# Reading a Nanobody Interface on UPF0235 Protein GON01_06030

## The target and its site

The target is UPF0235 protein GON01_06030 from Sphingomonas; the chain used may be one domain of it. The binder is a nanobody, and both chains are numbered sequentially from their first residue.

Target: MPAEPWSENADGLTLTVRVTPKASRTAIAGIVPLPDGRTALSIRLAAPPVEGAANAELAACLSKTLGIPKSAITLASGQTARVKTLRISGAFEALADQLRTTLER

Starting nanobody: QVQLQESGGGLVAAGGSLRLSCAASGNTSNILLMGWYRQAPGKERELVASIMDDGDTGYADSVKGRFTISRDNAKNTVYLAMASLKPEDTAVYYCAAVLLDRIRYGYNPEDLIDYWGQGTQVTVSS

In silico complex, binder last:
Amino acid sequence: MPAEPWSENADGLTLTVRVTPKASRTAIAGIVPLPDGRTALSIRLAAPPVEGAANAELAACLSKTLGIPKSAITLASGQTARVKTLRISGAFEALADQLRTTLER
Amino acid sequence: QVQLQESGGGLVAAGGSLRLSCAASGNTSNILLMGWYRQAPGKERELVASIMDDGDTGYADSVKGRFTISRDNAKNTVYLAMASLKPEDTAVYYCAAVLLDRIRYGYNPEDLIDYWGQGTQVTVSS
Repeated sequence: MPAEPWSENADGLTLTVRVTPKASRTAIAGIVPLPDGRTALSIRLAAPPVEGAANAELAACLSKTLGIPKSAITLASGQTARVKTLRISGAFEALADQLRTTLER
Repeated sequence: QVQLQESGGGLVAAGGSLRLSCAASGNTSNILLMGWYRQAPGKERELVASIMDDGDTGYADSVKGRFTISRDNAKNTVYLAMASLKPEDTAVYYCAAVLLDRIRYGYNPEDLIDYWGQGTQVTVSS
């Protein structure tokens, strides 16, 4: 089972994230295991722990990281949870390669 | 380099309690997550509890309500308080650490772990 918290879907990429609000700065922190057997991309958000603010900062972070418009990023589940599932439209291999490059730095 | 040292394992009767400790030493400033895995004989190692650098915790369903992970203010020692222990909890318990901004390319979630402790045996008798 791959350790990567993303997989291909019909329109691009599905991404599992674990968010930490109220951080000093927004940053992708790494990949972490979840106790249910999944993995998640750990993302710190410089936003208060209010649903709209955190979700907006998450979309902005991923838009900048992937070089895609915010409209390509859809919250599929976890609107009020720290573990969220996103759908990201685009070419899967390009999106996955960009995520891998970001994490290797 | 990070070194992880577990303590607190032992033999306990069913229904009893134990508290495991994991002291981290060395270059610990970049630890993103610490967690407790366990491995029972003939089984794969499983993550039972985790704590992120911001204090957020997670638990496997099998231990929710019975186990509590915590960290002291020094951030270099994590604890696993285990209550209402069952024979099924018998295993070697391993402390694990994941570093910030590190990727371990791998095929299993355990391949993400940067450092492992040596393990401590917990045996729960009926």

Every structure and every outcome here is computed, not measured, and may be mistaken.

The site is mostly strand: target residues Arg18 to Thr20, Ala27 to Leu34, Thr39, Ser42 and Arg44. Around it lie the loop Met1 to Glu4, Pro35, Arg82 and the chain end, Leu103 to Arg105. It therefore offers apolar patches, positive charges and exposed backbone. In the starting model, binder Leu32, Leu33 and Met52 pack on target Val32, binder aspartates face the arginines, and CDR3 runs past Ala29 and the first residues of the target.

Each variant below is compared with the incumbent, the best design so far.

## CDR2 by the arginines, CDR3 by the first residues

Problem: The first variant combines Asp54→Ser, Gly58→Glu and Val98→Leu. Asp54 hydrogen-bonds to and packs against target Thr20, while Gly58 lies lightly against Pro35 and Val98 against Ile31 and Pro33. Can the acid move from 54 to 58?

Solution: The change is predicted to be harmless, with no real gain, so the incumbent stays. Ser54 only grazes Thr20, but Glu58 forms a salt bridge with Arg18 and packs on Pro35. Leu98 still makes only light contact. The new charge pair possibly offsets what Asp54 gave up.

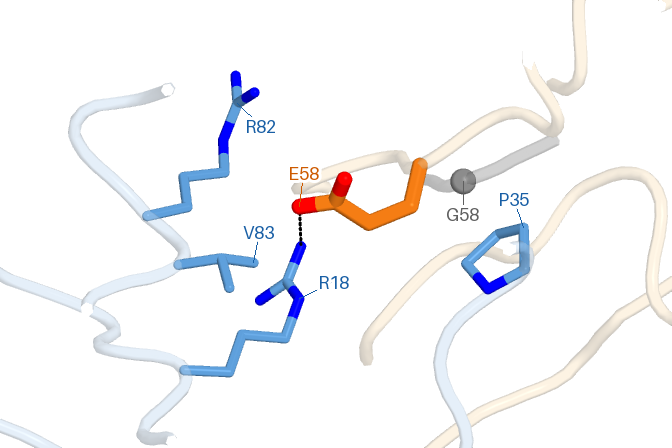
Gly58→Glu with target Arg18, Pro35, Arg82 and Val83; the old side chain is gray, the new one orange and the target blue. Here and below, any dashes link polar atoms that lie close in one sampled model; the description keeps to bonds found in a majority of the models.

Problem: Next come Leu32→Met, Leu33→Phe and Tyr107→Arg. Leu32 packs on target Ala29 and Val32, Leu33 on Val32, and the backbone of Tyr107 hydrogen-bonds with Met1. How do different apolar shapes fare in CDR1?

Solution: Binding is predicted to stay about level, and the incumbent is kept. Met32 touches Val32 and Ser42, Phe33 moves to Pro33, and the backbone bond at 107 passes to Ala3. One set of apolar contacts seems to have been traded for another.

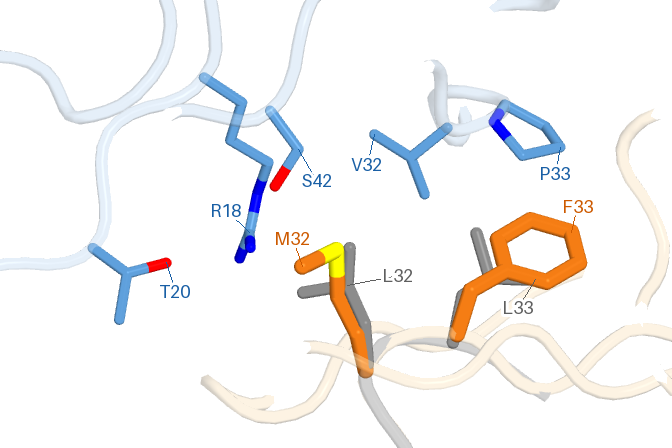
Leu32→Met and Leu33→Phe near target Arg18, Thr20, Val32, Pro33 and Ser42, with the old binder laid onto the new pose.

Problem: Asp53→Ser, Thr57→Ile and Tyr107→Leu are made together. Asp53 forms a salt bridge with target Arg44, Thr57 has no steady contact, and Tyr107 has its backbone bond to Met1. What does the group do to binding?

Solution: This variant is predicted to weaken binding and is dropped. Ser53 is left with a light touch on Arg44, Ile57 still reaches nothing, and the backbone of Leu107 bonds to Ala3 instead. Losing a negative charge opposite an arginine is a plausible cause, although the mutations are not separated.

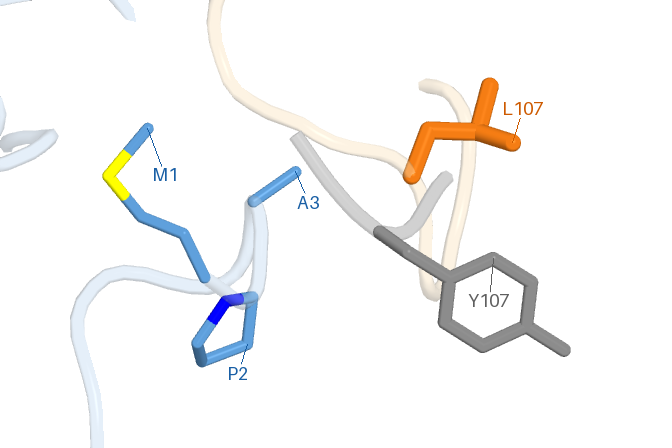
Tyr107→Leu beside target Met1, Pro2 and Ala3.

## CDR1, CDR2 and CDR3 across the strands

Problem: Leu32→Arg, Met52→Asp and Asn108→Gln put charge into the middle. Leu32 packs on target Ala29 and Val32, Met52 on Arg18 and Val32, and the backbone of Asn108 bonds to Met1. Does the site accept charge here?

Solution: The group is computed to be neutral, so the incumbent stands. The binder shifts on the target. Arg32 sits close to Arg18, a like charge, while Asp52 packs on Pro35 and Gln108 loses its backbone bond. Ser50 gains a hydrogen bond to the backbone of Pro35, which may help to balance the account.

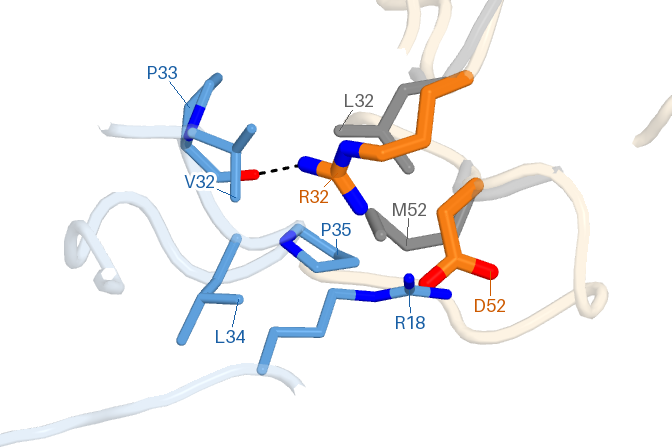
Leu32→Arg and Met52→Asp near target Arg18, Val32, Pro33, Leu34 and Pro35, with the old binder laid onto the new pose.

Problem: Thr57→Leu, Tyr107→Asp and Leu112→Met are tried together. Thr57 is idle, Tyr107 bonds to Met1 through its backbone, and Leu112 packs on target Ala3, Ile31, Val32 and Thr39. What follows from altering all three?

Solution: They are predicted to destabilize the complex, and none is carried forward. Leu57 just reaches Pro35, Asp107 loses its backbone bond, and Met112 touches only Ile31 and Pro33. Reduced apolar contact at 112 may contribute, but the binder also shifts, which blurs the cause.

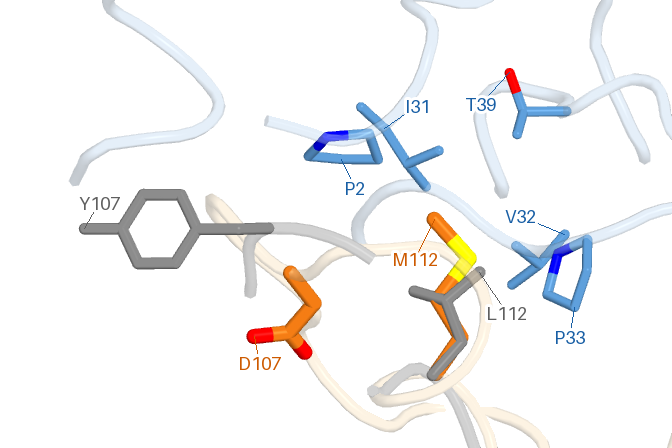
Tyr107→Asp and Leu112→Met near target Pro2, Ile31, Val32, Pro33 and Thr39, with the old binder laid onto the new pose.

Problem: Asp56→Asn, Leu100→Ile and Ile103→Leu are subtle swaps. Asp56 forms a salt bridge with target Arg18, Leu100 packs on Arg44, and Ile103 on target Leu103 and Glu104. How much do such small differences matter?

Solution: The set is predicted to be harmful, and the incumbent remains. Asn56 has no charge to offer Arg18 and only brushes Pro35. Ile100 still packs on Arg44, while binder Leu103 moves to Ala29. The lost salt bridge is a likely factor, though again the pose shifts and the mutations came together.

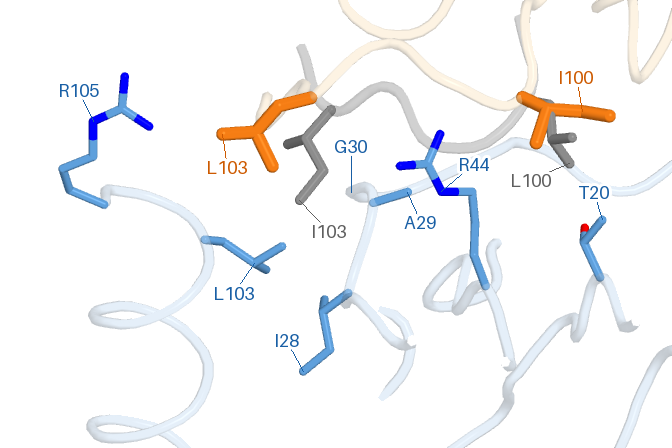
Leu100→Ile and Ile103→Leu near target Thr20, Ile28, Ala29, Gly30, Arg44, Leu103 and Arg105, with the old binder laid onto the new pose.

## Position 33 and its CDR2 neighbor

Problem: Leu33→Trp is made alone. Leu33 packs on target Val32. What does a large aromatic residue with a polar N–H group do there?

Solution: It is predicted to strengthen binding by a large margin and becomes the new incumbent. Trp33 packs on both Val32 and Pro33, and its side chain hydrogen-bonds to the backbone of Pro33. Greater apolar coverage plus a polar contact probably explains the gain, which belongs to this mutation alone.

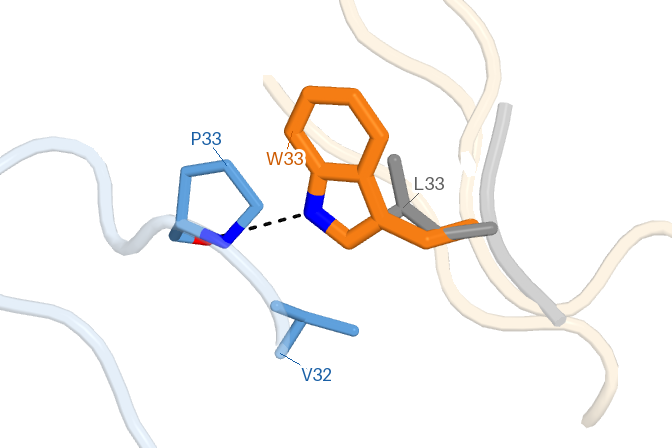
Leu33→Trp with target Val32 and Pro33.

Problem: With Trp33 in place, Met52→Tyr, Tyr59→Glu and Arg102→Ser follow. Met52 packs on target Arg18 and Val32, Tyr59 lies lightly by Pro35, and Arg102 has no steady contact. Can position 52 also use an aromatic residue?

Solution: The combination is computed to be unfavorable, so it is set aside. Tyr52 keeps its packing and its side chain bonds to the backbone of Pro33, but Trp33 loses its own bond there and Asp54 loses its bond to Thr20. Glu59 and Ser102 add little. The polar losses may outweigh the gain.

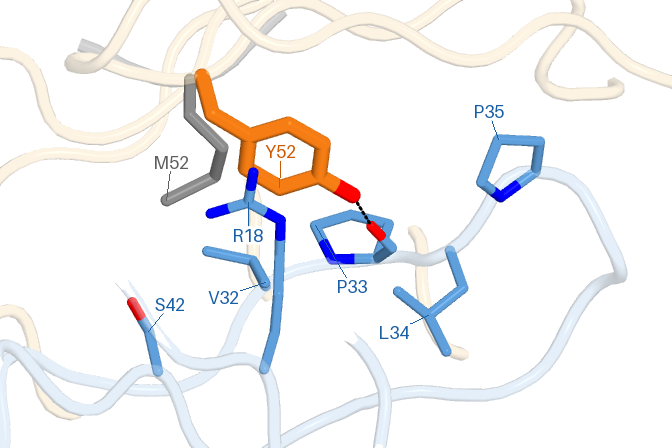
Met52→Tyr near target Arg18, Val32, Pro33, Leu34, Pro35 and Ser42.

Problem: Trp33→Phe, Met52→Leu and Tyr105→Gln are combined. Trp33 and Met52 have the contacts just described, and Tyr105 packs on target Glu4 and Trp6. What is the effect of smaller or less aromatic side chains?

Solution: Binding is predicted to weaken greatly, and the incumbent stays. Phe33 still packs on Val32 and Pro33 but cannot make the side-chain hydrogen bond. Leu52 keeps only Arg18, and Gln105 touches nothing steadily. Loss of aromatic and polar contact fits the drop, but the pose shifts and the shares cannot be divided.

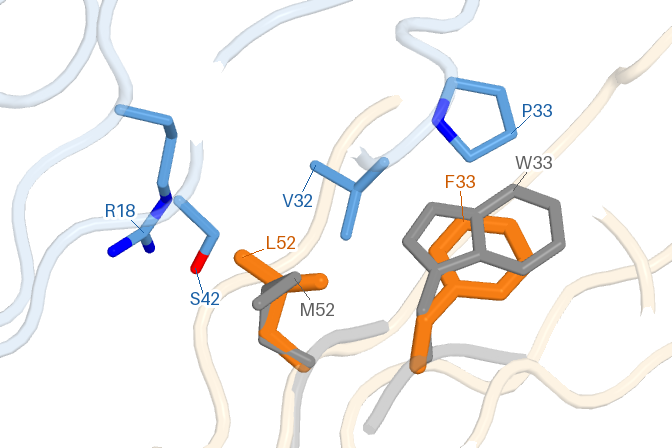
Trp33→Phe and Met52→Leu with target Arg18, Val32, Pro33 and Ser42.

## CDR3 along Ala29, CDR2 along Pro35

Problem: Asp101→Tyr stands alone. The backbone of Asp101 hydrogen-bonds with that of target Ala29. Does a ring add anything at this spot?

Solution: By prediction it makes no clear difference, and it is not adopted. Tyr101 keeps the backbone bond, as a side-chain swap can, and adds packing on Ala29. The contacts do not show why this extra packing goes unrewarded.

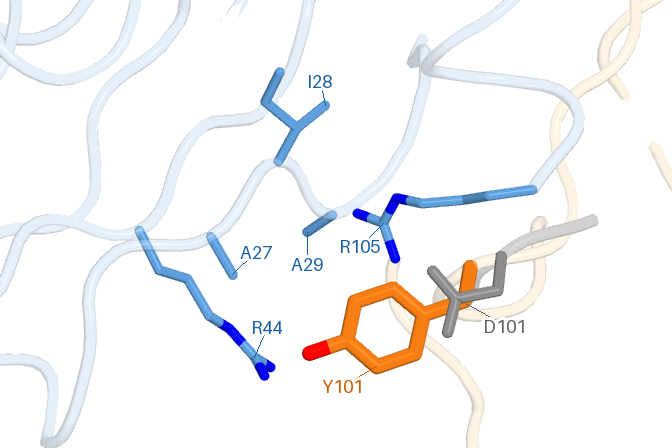
Asp101→Tyr near target Ala27, Ile28, Ala29, Arg44 and Arg105.

Problem: Ser50→Val is another single mutation. Ser50 has only light contact with target Pro35. Would an apolar side chain suit this neighbor better?

Solution: The swap is predicted to weaken binding, so Ser50 is retained. Yet Val50 does pack on Pro35, and Leu100 and Tyr105 gain contacts as well. Nothing in the contacts explains the decline.

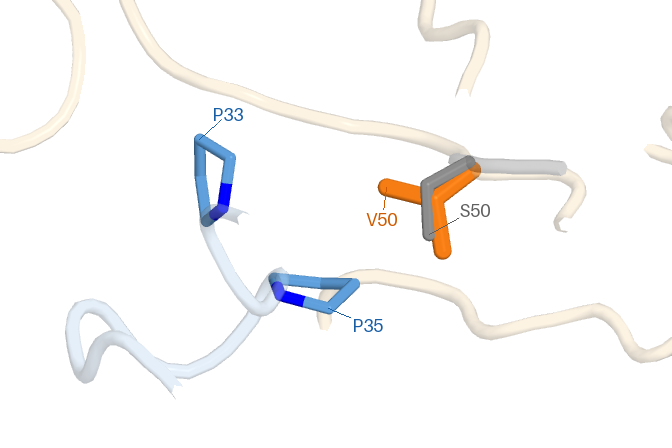
Ser50→Val with target Pro33 and Pro35.

Problem: Met52→Trp, Ile103→Met and Leu112→Tyr enlarge or reshape three side chains. Met52 packs on target Arg18 and Val32; Ile103 on Gly30, Ile31 and Leu103; Leu112 on Ala3, Ile31, Val32, Pro33 and Thr39. Is there room for them?

Solution: The trio is predicted to be harmful, and the incumbent holds. Trp52 adds Leu34, Met103 reaches Ile28 and Arg105, and the side chain of Tyr112 bonds to the backbone of Ala3. Meanwhile Trp33 loses its bond to Pro33 and Asp54 its bond to Thr20, so polar losses may again be part of the reason.

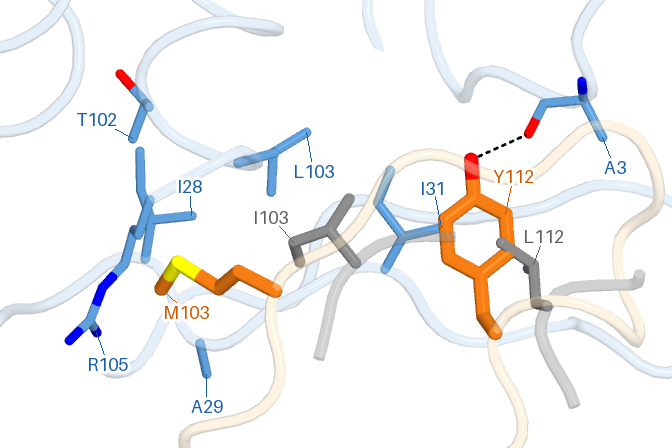
Ile103→Met and Leu112→Tyr near target Ala3, Ile28, Ala29, Ile31, Thr102, Leu103 and Arg105.

## CDR2 and the far reaches of CDR3

Problem: Ser50→Val returns, now with Met52→Tyr and Leu100→Met. Ser50 lies lightly by target Pro35, Met52 packs on Arg18 and Val32, and Leu100 on Ala29. Does the company change the result?

Solution: Together they are predicted to strengthen binding, and all three join the incumbent. Val50 packs on Pro35, Tyr52 on Arg18, and Met100 on Arg44. Since Asp54 loses its bond to Thr20, the contacts do not explain the gain. Val50 alone looked unfavorable, so its value may depend on its partners.

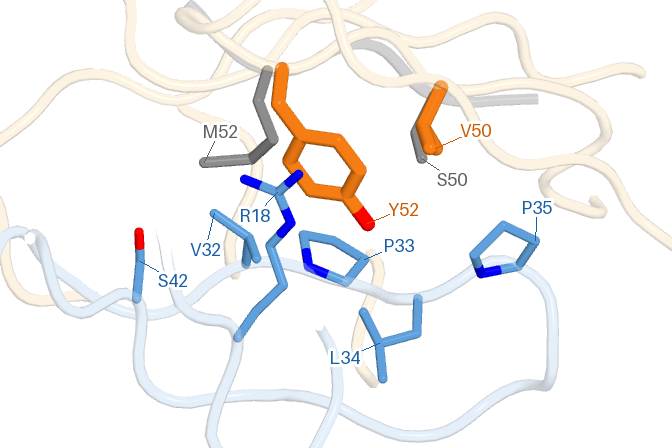
Ser50→Val and Met52→Tyr near target Arg18, Val32, Pro33, Leu34, Pro35 and Ser42.

Problem: Pro109→Lys, Glu110→Gly and Asp111→Ser alter the end of CDR3. Pro109 packs on target Thr39; the other two have no steady contact. How much rests on this stretch?

Solution: Little, it seems: the variant is computed to be neutral and is not carried forward. None of the new residues holds a steady contact, and the hydrogen bond of Trp33 moves from the backbone of Pro33 to that of Ile31. Residues so far from the target probably contribute little directly.

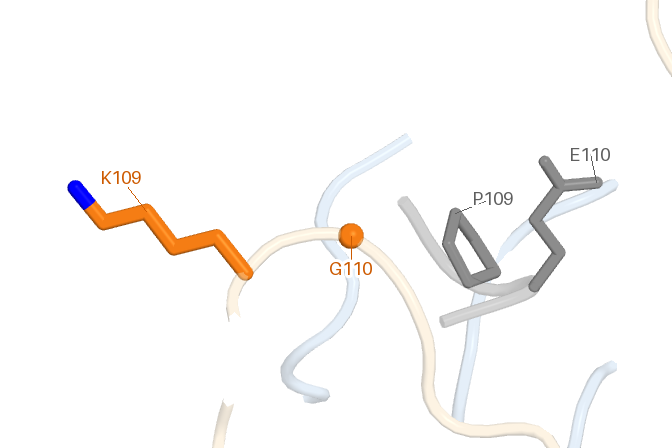
Pro109→Lys and Glu110→Gly, with the old binder laid onto the new pose and no target residue close enough to draw.

Problem: Tyr59→Glu, Asp101→Tyr and Ile103→Pro are combined. Tyr59 lies lightly by target Pro35, Asp101 has its backbone bond to Ala29, and Ile103 packs on target Leu103. What do they do as a set?

Solution: The set is predicted to stabilize the complex and becomes the incumbent. Tyr101 packs on Ala27 and Ala29 with its backbone bond intact, Pro103 packs on Glu104, and Glu59 stays peripheral. Tyr52 also regains Val32 and bonds to the backbone of Pro33. Wider aromatic contact is a reasonable explanation, but no single mutation can claim the gain.

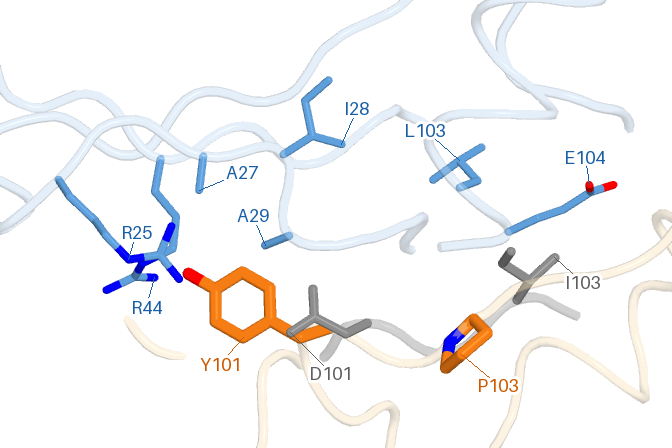
Asp101→Tyr and Ile103→Pro near target Arg25, Ala27, Ile28, Ala29, Arg44, Leu103 and Glu104.

Problem: Leu112→Glu is made alone. Leu112 packs on target Ile31 and Pro33. Can an acid replace an apolar residue here?

Solution: It is predicted to be harmless but no improvement, so Leu112 stays. Glu112 only skims Ala3, while Tyr101 gains Ile28 and the bond of Trp33 moves to the backbone of Ile31. Those adjustments may cover the lost packing.

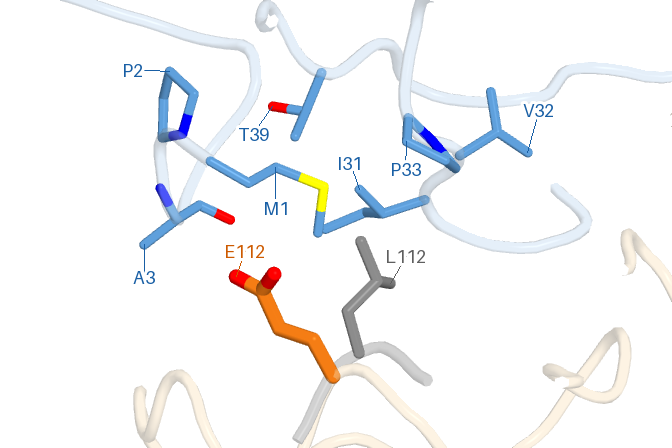
Leu112→Glu near target Met1, Pro2, Ala3, Ile31, Val32, Pro33 and Thr39.

## The whole interface

The overall best is the incumbent carrying Leu33→Trp, Ser50→Val, Met52→Tyr, Tyr59→Glu, Leu100→Met, Asp101→Tyr and Ile103→Pro. Its binding is predicted to be far stronger than that of the starting nanobody.

Final nanobody: QVQLQESGGGLVAAGGSLRLSCAASGNTSNILWMGWYRQAPGKERELVAVIYDDGDTGEADSVKGRFTISRDNAKNTVYLAMASLKPEDTAVYYCAAVLMYRPRYGYNPEDLIDYWGQGTQVTVSS

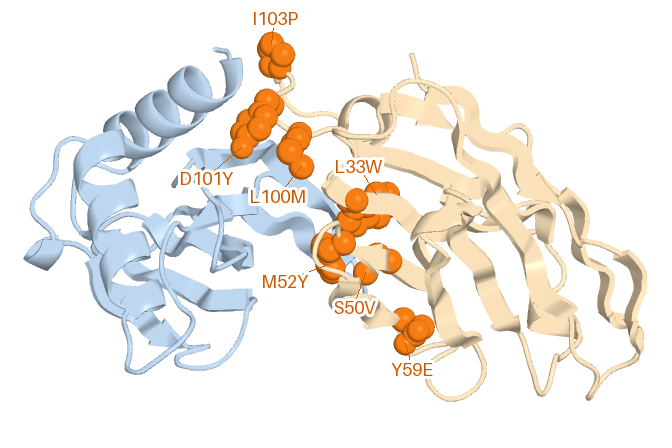
The whole final complex, with the target pale blue, the binder pale orange and the side chains that differ from the start as orange spheres.

## What this target wants from a binder

The predictions most clearly favor Trp at binder position 33, where it packs on target Val32 and Pro33 and can hydrogen-bond to backbone. Phe keeps the packing but not that bond, and it never appears in an improved variant.

Around the arginines, they favor acids: in the final model Asp53 pairs with Arg44, Asp54 with Arg18 and Arg82, and Asp56 with Arg18. Neutral replacements at 53 and 56 occur only in weakened groups, while Ser54 is tolerated when Glu58 is added.

Tyr52, Val50 and Met100 are favored as a set, but with doubt: Tyr52 also appears in a weakened group, and Val50 alone looks harmful. Tyr101 and Pro103 likewise earn their place in company, with Tyr101 neutral by itself.

Position 107 accepts Arg in one group, while Leu and Asp appear in weakened ones. Position 112 suits Leu, though Glu is tolerated, and the end of CDR3 near 109 to 111 looks permissive. What the predictions advise against is shrinking Trp33, stripping acids from the arginines, or assuming that an added contact always helps.